# Side-chain swaps in an antibody Fv against ketohydroxyglutarate aldolase

The target was ketohydroxyglutarate aldolase from Actinokineospora, possibly a single domain of it.

Target sequence: MSEDPVERVLVVLADSGLARLPEVVAGLEAAGLRVDEVLDSVGVISGAVAVDAVSALAEVDGVEAIEPITTFQLPEPGSDVQ

Starting Fv, numbered sequentially along each chain: VH: EVQLVESGGGLIQPGGSLRLSCAASGLTLGQKIMSWVRQAPGKGLEWVSVIYSGGRTNYADSVKGRFTISRDNSKNTLYLQMNSLRAEDTAVYYCARFNLAFDSWGQGTLVTVSS VL: DIQMTQSPSSLSASVGDRVTITCQASQDISSHLNWYQQKPGKAPKLLIYDASSLATGVPSRFSGSGSGTDFTFTISSLQPEDIATYYCQQYKSLPFTFGQGTRLEIK

Modelled complex:
């Protein structure tokens, strides 16, 4: 099993990526994403990836943005959470 | 802490226009998936629109062609331009951040569309 | 569009009671279902995400279960501060849709 730090991410798809979804999924997996869900109507893919591989996901053709999934834990007042 | 503050609601006649604003602090709107969700008085919640990190948008059929979601990243502010308003658009409008759930909400701003 | 039907529309219960609310999706949404609490005059607050996971800071008396089309939200021992309207919401596909809500009152 991987011992590297892993981050849950939301992959935001461009219109071009939505048109070629199986190819984008394959590219993301090749770049190290473990795909959890493909939400094609919503236009996002959720999954997990090693922290040092996040930048490679953003280079996959058809990907518009990568956003961390961190938001089910509300920060304490004064905490800085992105 | 994340704060979302809506403004721009008010009373408007059918056919009129309003622009709602949602000022954000504690998050960068240009890097988030943001939505408007509305609630008619005494009724349930209805998703209205979404804008994605890269600017792609989608709308509920009930508002498509009449409402435009946008943002100004330099002001960290989300907008909803509402045109051709109808009585059924009367609602409290919330802005909310989507990350597989609506995990941050503003307080809402009331829009009343009435003769 | 995926329709979400909640039952019941309203209920009254006593402090300490077990409360159960159900939500049915018009088609399979896997576990892509969230539950929100909305107190009068306030914005909704996320309680449960992905059918069964508690959001941070949410008391353990709240729980959710289900997959596919049938989902259940439970308050194991009702407290006075739980007076609210509860909504389910699917995120499987656009448009995101909510149940019609369940208004909970103390008897």
């Amino acid at each position: 099993m991987s011992e590297d730090p892993v981050e849950r991410v939301l992959v935001v798809l461009a219109d071009s990526g939505l048109a070629r979804l199986p190819e984008v999924v394959a590219g993301l997996e090749a770049a190290g994403l473990r795909v959890d869900e493909v939400l094609d109507s919503v236009g996002v893919i959720s999954g997990a990836v090693a922290v040092d591989a996040v930048s490679a996901l953003a280079e996959v053709d058809g990907v518009e943005a990568i956003e961390p999934i961190t938001t089910f834990q509300l920060p304490e007042p004064g905490s800085d959470v992105q | 802490e994340v704060q979302l503050v809506e403004s721009g609601g008010g009373l408007i006649q059918p056919g009129g226009s309003l622009r709602l604003s949602c000022a954000a602090s504690g998050l960068t709107l240009g890097q988030k998936i943001m939505s408007w969700v509305r609630q008619a008085p005494g009724k349930g919640l209805e998703w209205v629109s979404v804008i994605y990190s890269g600017g792609r948008t989608n709308y509920a059929d009930s508002v498509k062609g009449r409402f435009t979601i946008s943002r100004d990243n330099s002001k960290n502010t989300l907008y909803l331009q509402m045109n051709s308003l109808r009585a059924e658009d009367t609602a409290v409008y919330y802005c909310a951040r989507f990350n597989l759930a609506f995990d941050s909400w503003g307080q809402g701003t009331l829009v009343t569309v009435s003769s | 569009d995926i329709q979400m039907t909640q039952s019941p529309s309203s209920l009254s219960a006593s402090v300490g009671d077990r409360v159960t609310i159900t939500c049915q999706a018009s088609q399979d949404i896997s576990s892509h279902l969230n539950w929100y609490q909305q107190k009068p005059g306030k914005a909704p607050k996320l309680l449960i995400y992905d059918a069964s996971s508690l959001a941070t800071g949410v008391p353990s008396r709240f729980s959710g279960s289900g997959s596919g089309t049938d989902f259940t939200f439970t308050i194991s021992s009702l407290q006075p501060e739980d007076i609210a309207t509860y909504y389910c919401q699917q995120y499987k596909s656009l448009p995101f849709t909510f149940g019609q809500g369940t208004r909970l009152e103390i008897k």

All structures and binding effects described here were computed rather than measured.

1. Predicted binding to the target improved after light-chain His32Asn. In CDR-L1, histidine had hydrogen-bonded to target Glu37 and rested against both Glu37 and Leu39. Asparagine kept the bond without the packing, while light-chain Thr56 lost its bond to the backbone of target Phe72. A compact amide may suit the carboxylate better, although these contacts did not explain the gain. This variant became the parent sequence.

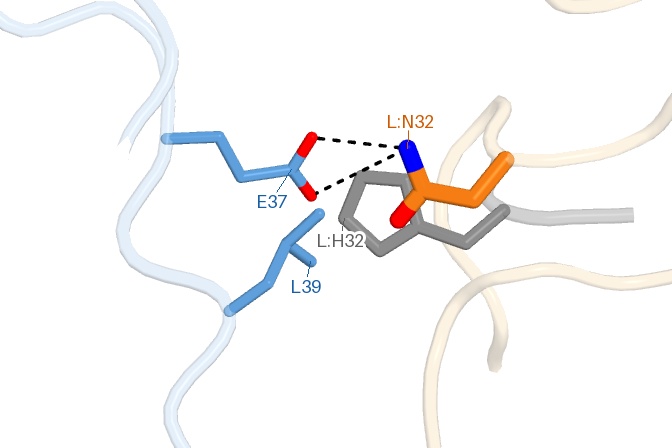
Light-chain His32Asn beside target Glu37 and Leu39, with the old side chain in gray, the new one in orange and target residues in blue. The close-ups each come from a single predicted structure, whose polar contacts are dashed; the text follows the consensus of the predictions, so the two can differ.

2. According to the structural model, heavy-chain Arg56Asn greatly decreased binding. From CDR-H2, arginine had donated hydrogen bonds to the backbone of target Leu13 and Gly43, formed a salt bridge with Asp15 and lain against Leu18. Asparagine made no lasting contact, and heavy-chain Gly54 also lost its backbone bond to target Glu64. The short, neutral side chain probably lacked the reach and charge this site needed. Arginine stayed.

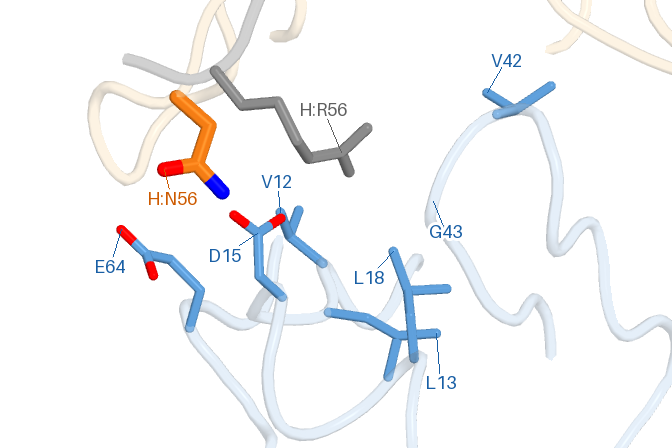
Heavy-chain Arg56Asn with target Val12, Leu13, Asp15, Leu18, Val42, Gly43 and Glu64.

3. Set against the parent sequence, heavy-chain Gln31Ile was predicted to be about equivalent. Both side chains only grazed target Glu67, so this CDR-H1 position seemingly lay too far out for polarity to matter. The swap was not kept.

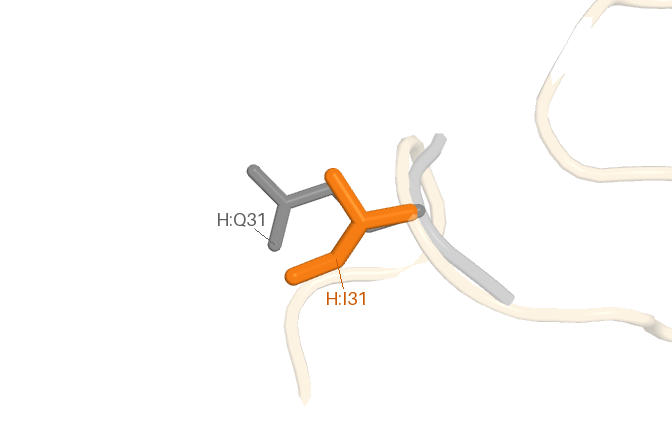
Heavy-chain Gln31Ile, with no target residue near enough to draw.

4. The heavy-chain Gly54Asp variant's computed affinity was far lower than that of the parent sequence. This CDR-H2 glycine had bonded through its backbone to target Glu64, whereas aspartate pressed a negative charge against that same acid. Nearby, heavy-chain Tyr52 lost its packing on target Val12, and heavy-chain Arg56 lost Leu18 and Gly43. Repulsion, perhaps with crowding, likely unsettled the loop. Glycine was retained.

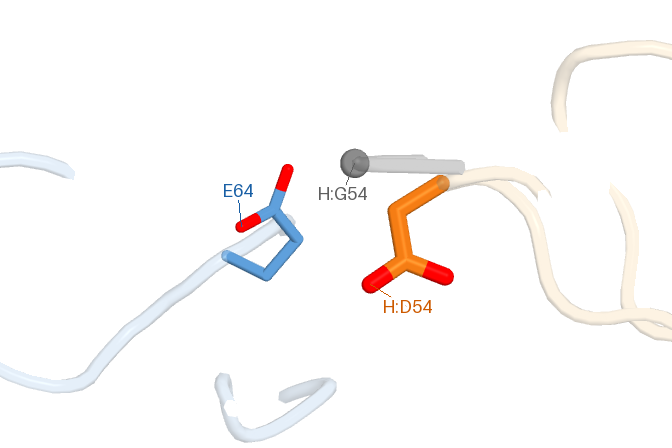
Heavy-chain Gly54Asp beside target Glu64.

5. According to the prediction, heavy-chain Gly55Arg made the binder no better or worse at holding the target. Like glycine, arginine only skimmed target Glu64 and formed no salt bridge. Heavy-chain Tyr52 and Arg56 gained contacts with target Val42, to no evident benefit. An opposite charge in the neighborhood was apparently not enough, and the parent sequence stood.

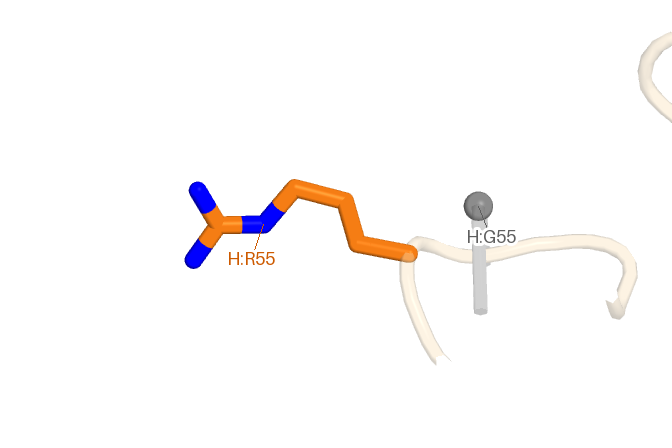
Heavy-chain Gly55Arg, with no target residue within drawing range.

6. Light-chain Tyr49Arg left the modelled interaction about as strong as before. This framework tyrosine had leaned on target Thr71, while arginine merely brushed Ile69 and Thr71. Heavy-chain Asn99 also lost its bond to the backbone of target Pro68. Both contacts seemed dispensable, but the swap offered no gain and was dropped.

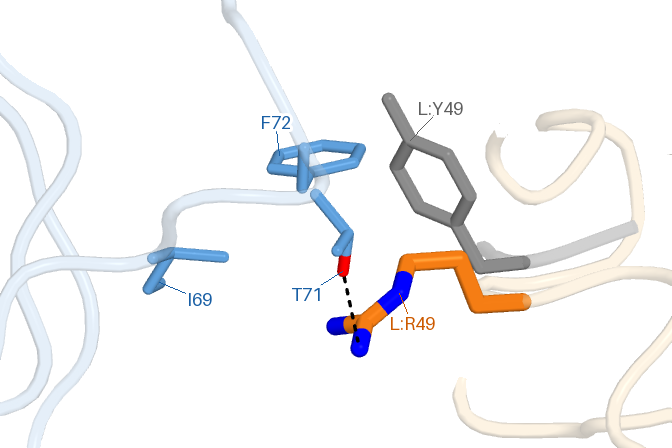
Light-chain Tyr49Arg with target Ile69, Thr71 and Phe72.

7. Predicted binding after heavy-chain Asn58His was essentially unchanged. Neither residue at this CDR-H2 position engaged the target consistently. Heavy-chain Arg56 let go of target Leu18 and Gly43, which suggested that those particular contacts were not essential. Asparagine remained.

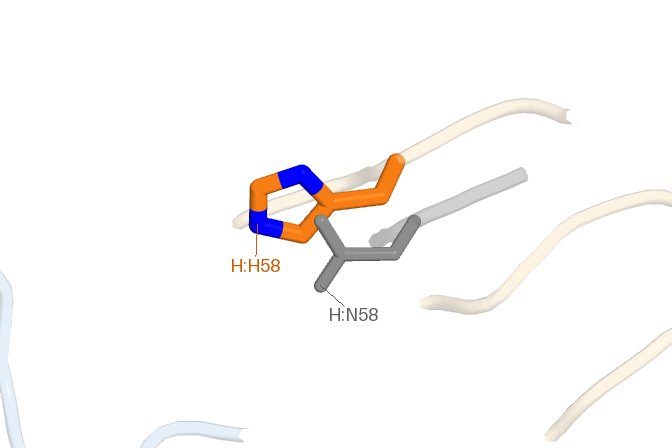
Heavy-chain Asn58His, with no target residue close enough to show.

8. In the structural model, light-chain Phe96Trp left binding largely unaffected. Either ring in CDR-L3 covered target Val42, and heavy-chain Asn99 gained a bond to the backbone of target Thr70. A small valine may offer little extra surface for a larger ring to bury. Phenylalanine was kept.

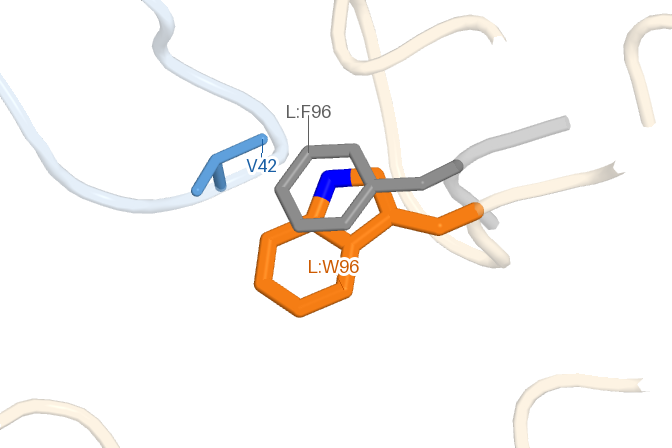
Light-chain Phe96Trp beside target Val42.

9. Compared with the parent sequence, light-chain Tyr91Asp gave far worse predicted binding. The CDR-L3 tyrosine had rested on target Leu39, but aspartate scarcely reached Leu39 or Val42. A carboxylate is costly to strip of water and gets little back from hydrocarbon, which probably compounded the loss of the ring. The swap was rejected.

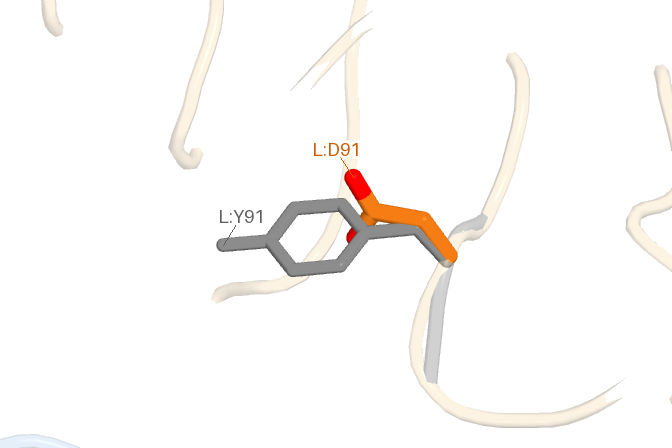
Light-chain Tyr91Asp, with the old binder overlaid on the new pose and no target residue near enough to draw.

10. The light-chain Tyr91Phe variant's expected affinity was about the same as that of the parent sequence. Phenylalanine sat against target Leu39 as tyrosine had. Read alongside the aspartate variant, this implied that the ring mattered and the hydroxyl did not. Tyrosine stayed.

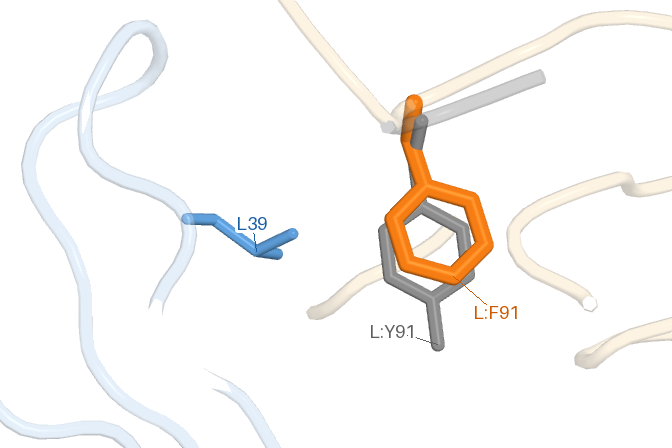
Light-chain Tyr91Phe beside target Leu39.

11. Heavy-chain Ser53Gln was predicted to make the binder better at holding the target. The CDR-H2 serine had made only glancing contact with target Val12, Glu64 and Ala65. Glutamine packed against Ala65 and hydrogen-bonded to Glu67. Its extra length plausibly closed a gap, bringing methylenes to the alanine and an amide donor to the acid. This variant, which also carried light-chain Asn32, became the parent sequence.

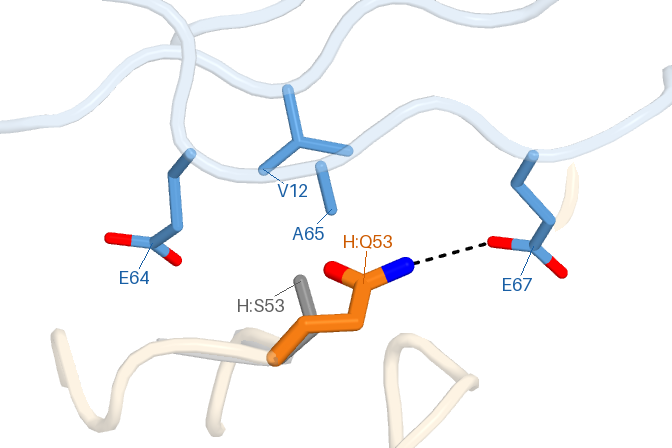
Heavy-chain Ser53Gln with target Val12, Glu64, Ala65 and Glu67.

12. Heavy-chain Tyr52Gly severely undermined the modelled interaction. This CDR-H2 tyrosine had covered target Val12 and bonded to the backbone of Val42, which glycine hardly touched. The binder shifted: heavy-chain Ile33 moved from target Val12 to Val44, and heavy-chain Gln53 lost Ala65 and Glu67. A new salt bridge from heavy-chain Lys32 to target Glu67 and packing of heavy-chain Val50 on target Val42 did not compensate. Tyrosine appeared to anchor the pose and was retained.

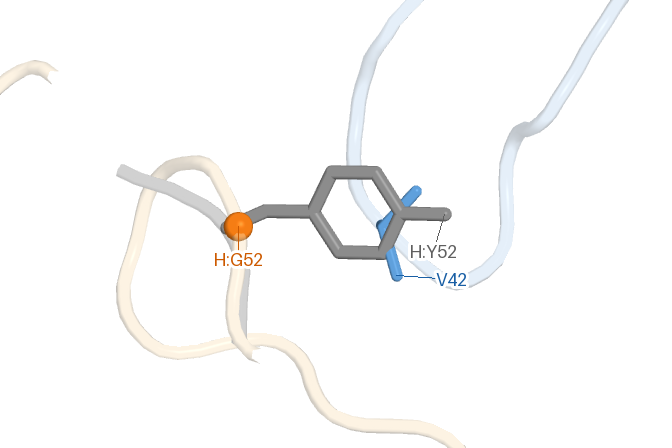
Heavy-chain Tyr52Gly near target Val42, with the old binder overlaid on the new pose.

13. Predicted binding after light-chain Tyr91Phe, now tried with heavy-chain Gln53 present, was about unchanged. The ring again lay on target Leu39, supporting the view that the hydroxyl added little. The swap was not adopted.

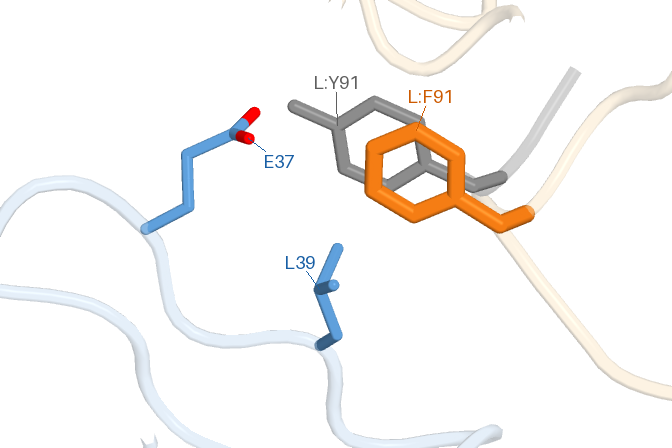
Light-chain Tyr91Phe with target Glu37 and Leu39.

14. According to the model, light-chain Phe96Trp in the updated parent sequence had no appreciable effect on binding. Tryptophan preserved the packing on target Val42, and this time heavy-chain Arg56 gained a bond to that valine's backbone. The larger ring seemed to fit without helping, so phenylalanine remained.

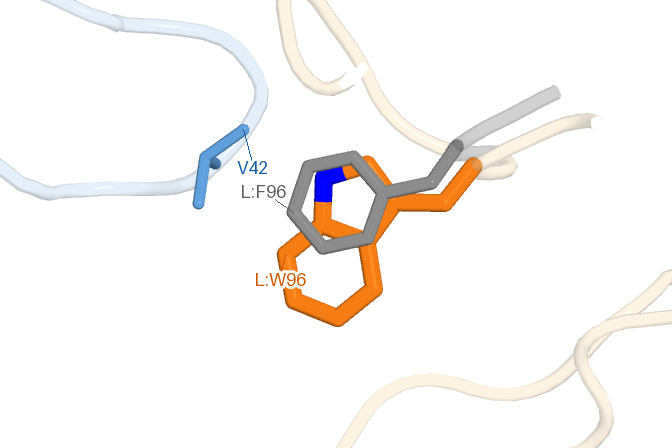
Light-chain Phe96Trp next to target Val42.

15. Against the parent sequence, heavy-chain Asn99Met came out about level in predicted binding. In CDR-H3, asparagine's bond to the backbone of target Pro68 gave way to methionine packing against Leu10, Glu67 and Ile69. Elsewhere, heavy-chain Lys32 paired with target Glu67, heavy-chain Arg56 bonded to the Val42 backbone, and light-chain Leu94 packed against target Ser41. The new contacts may simply have offset the lost bond. Asparagine was kept.

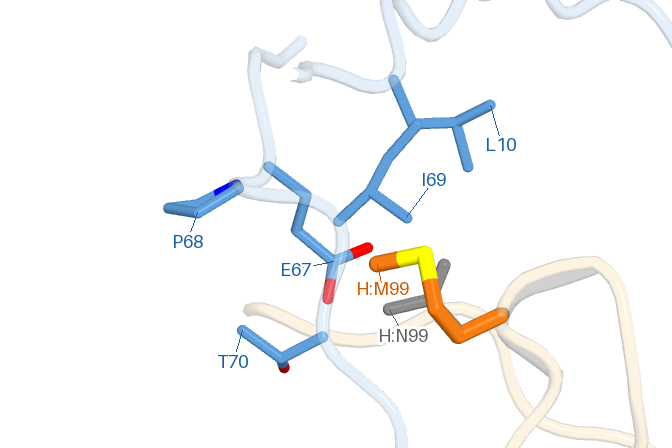
Heavy-chain Asn99Met with target Leu10, Glu67, Pro68, Ile69 and Thr70.

16. The heavy-chain Arg56Lys variant's computed affinity roughly matched that of the parent sequence. Lysine kept the bond to the backbone of target Leu13 and gave up Gly43 and Leu18. It also formed a salt bridge with Asp15, which arginine lacked in this parent's model. Heavy-chain Ile33 lost target Val12, while contacts appeared with target Glu67, Phe72 and Gln73. Given the asparagine result, a long, positive hydrogen-bond donor seemed to be the requirement. Arginine stayed.

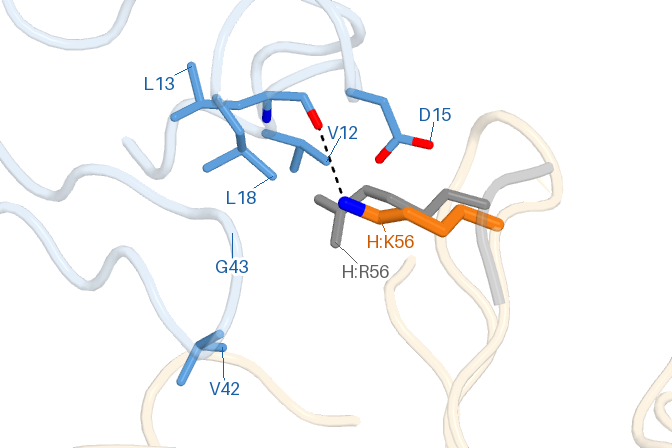
Heavy-chain Arg56Lys with target Val12, Leu13, Asp15, Leu18, Val42 and Gly43.

17. By the prediction, light-chain Tyr49Trp left the binder holding the target about as well as before. Tyrosine only grazed target Thr71 in this parent sequence, whereas tryptophan settled against Ile69 and Thr71. Heavy-chain Gln53 also gained packing on target Val12. The added contact brought no clear advantage, and the swap was set aside.

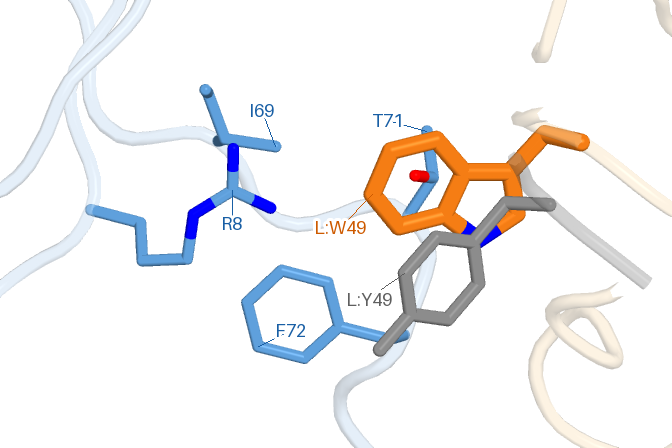
Light-chain Tyr49Trp with target Arg8, Ile69, Thr71 and Phe72.

18. With light-chain Tyr49Ser, the strength of the modelled interaction was essentially undisturbed. Serine, like tyrosine, made only faint contact with target Thr71, and heavy-chain Gln53 again picked up target Val12. Since arginine, tryptophan and serine all fared like tyrosine, this position probably contributed little. The parent sequence was kept.

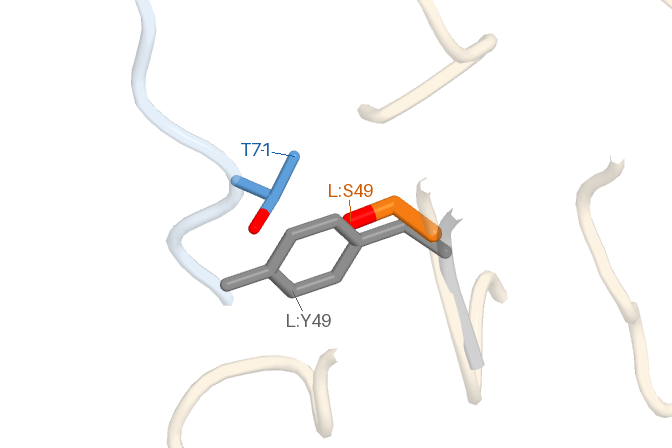
Light-chain Tyr49Ser beside target Thr71.

The best design overall carried light-chain His32Asn and heavy-chain Ser53Gln. It was predicted to bind far better than the starting Fv, with a confidently modelled interface.

Final sequence: VH: EVQLVESGGGLIQPGGSLRLSCAASGLTLGQKIMSWVRQAPGKGLEWVSVIYQGGRTNYADSVKGRFTISRDNSKNTLYLQMNSLRAEDTAVYYCARFNLAFDSWGQGTLVTVSS VL: DIQMTQSPSSLSASVGDRVTITCQASQDISSNLNWYQQKPGKAPKLLIYDASSLATGVPSRFSGSGSGTDFTFTISSLQPEDIATYYCQQYKSLPFTFGQGTRLEIK

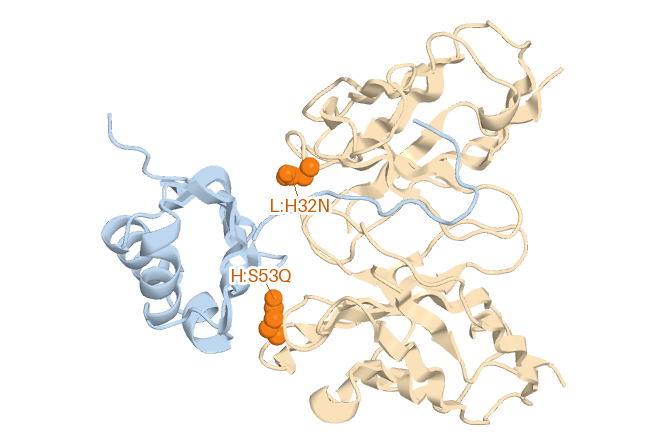
The whole final complex, with the target in pale blue, the binder in pale orange and side chains that differ from the start as orange spheres.

The predictions favored a binder that covered the target's nonpolar residues with rings: tyrosine at heavy-chain 52 over target Val12, tyrosine or phenylalanine at light-chain 91 on target Leu39, and phenylalanine or tryptophan at light-chain 96 on target Val42. Heavy-chain Ile33 and Leu100 and light-chain Leu94 added packing, and heavy-chain Arg97 paired with target Glu67, but these positions were never varied.

For the polar sites, the predictions favored well-placed donors: arginine or lysine at heavy-chain 56 near target Leu13 and Asp15, glutamine at heavy-chain 53 for target Glu67, and asparagine at light-chain 32 for target Glu37. Heavy-chain 31, 55, 58 and 99 and light-chain 49 tolerated the swaps tried without benefiting. The changes to avoid, by the same predictions, were an acid in place of heavy-chain Gly54 beside target Glu64, an acid at light-chain 91, removal of the heavy-chain Tyr52 side chain, and a short, neutral residue at heavy-chain 56.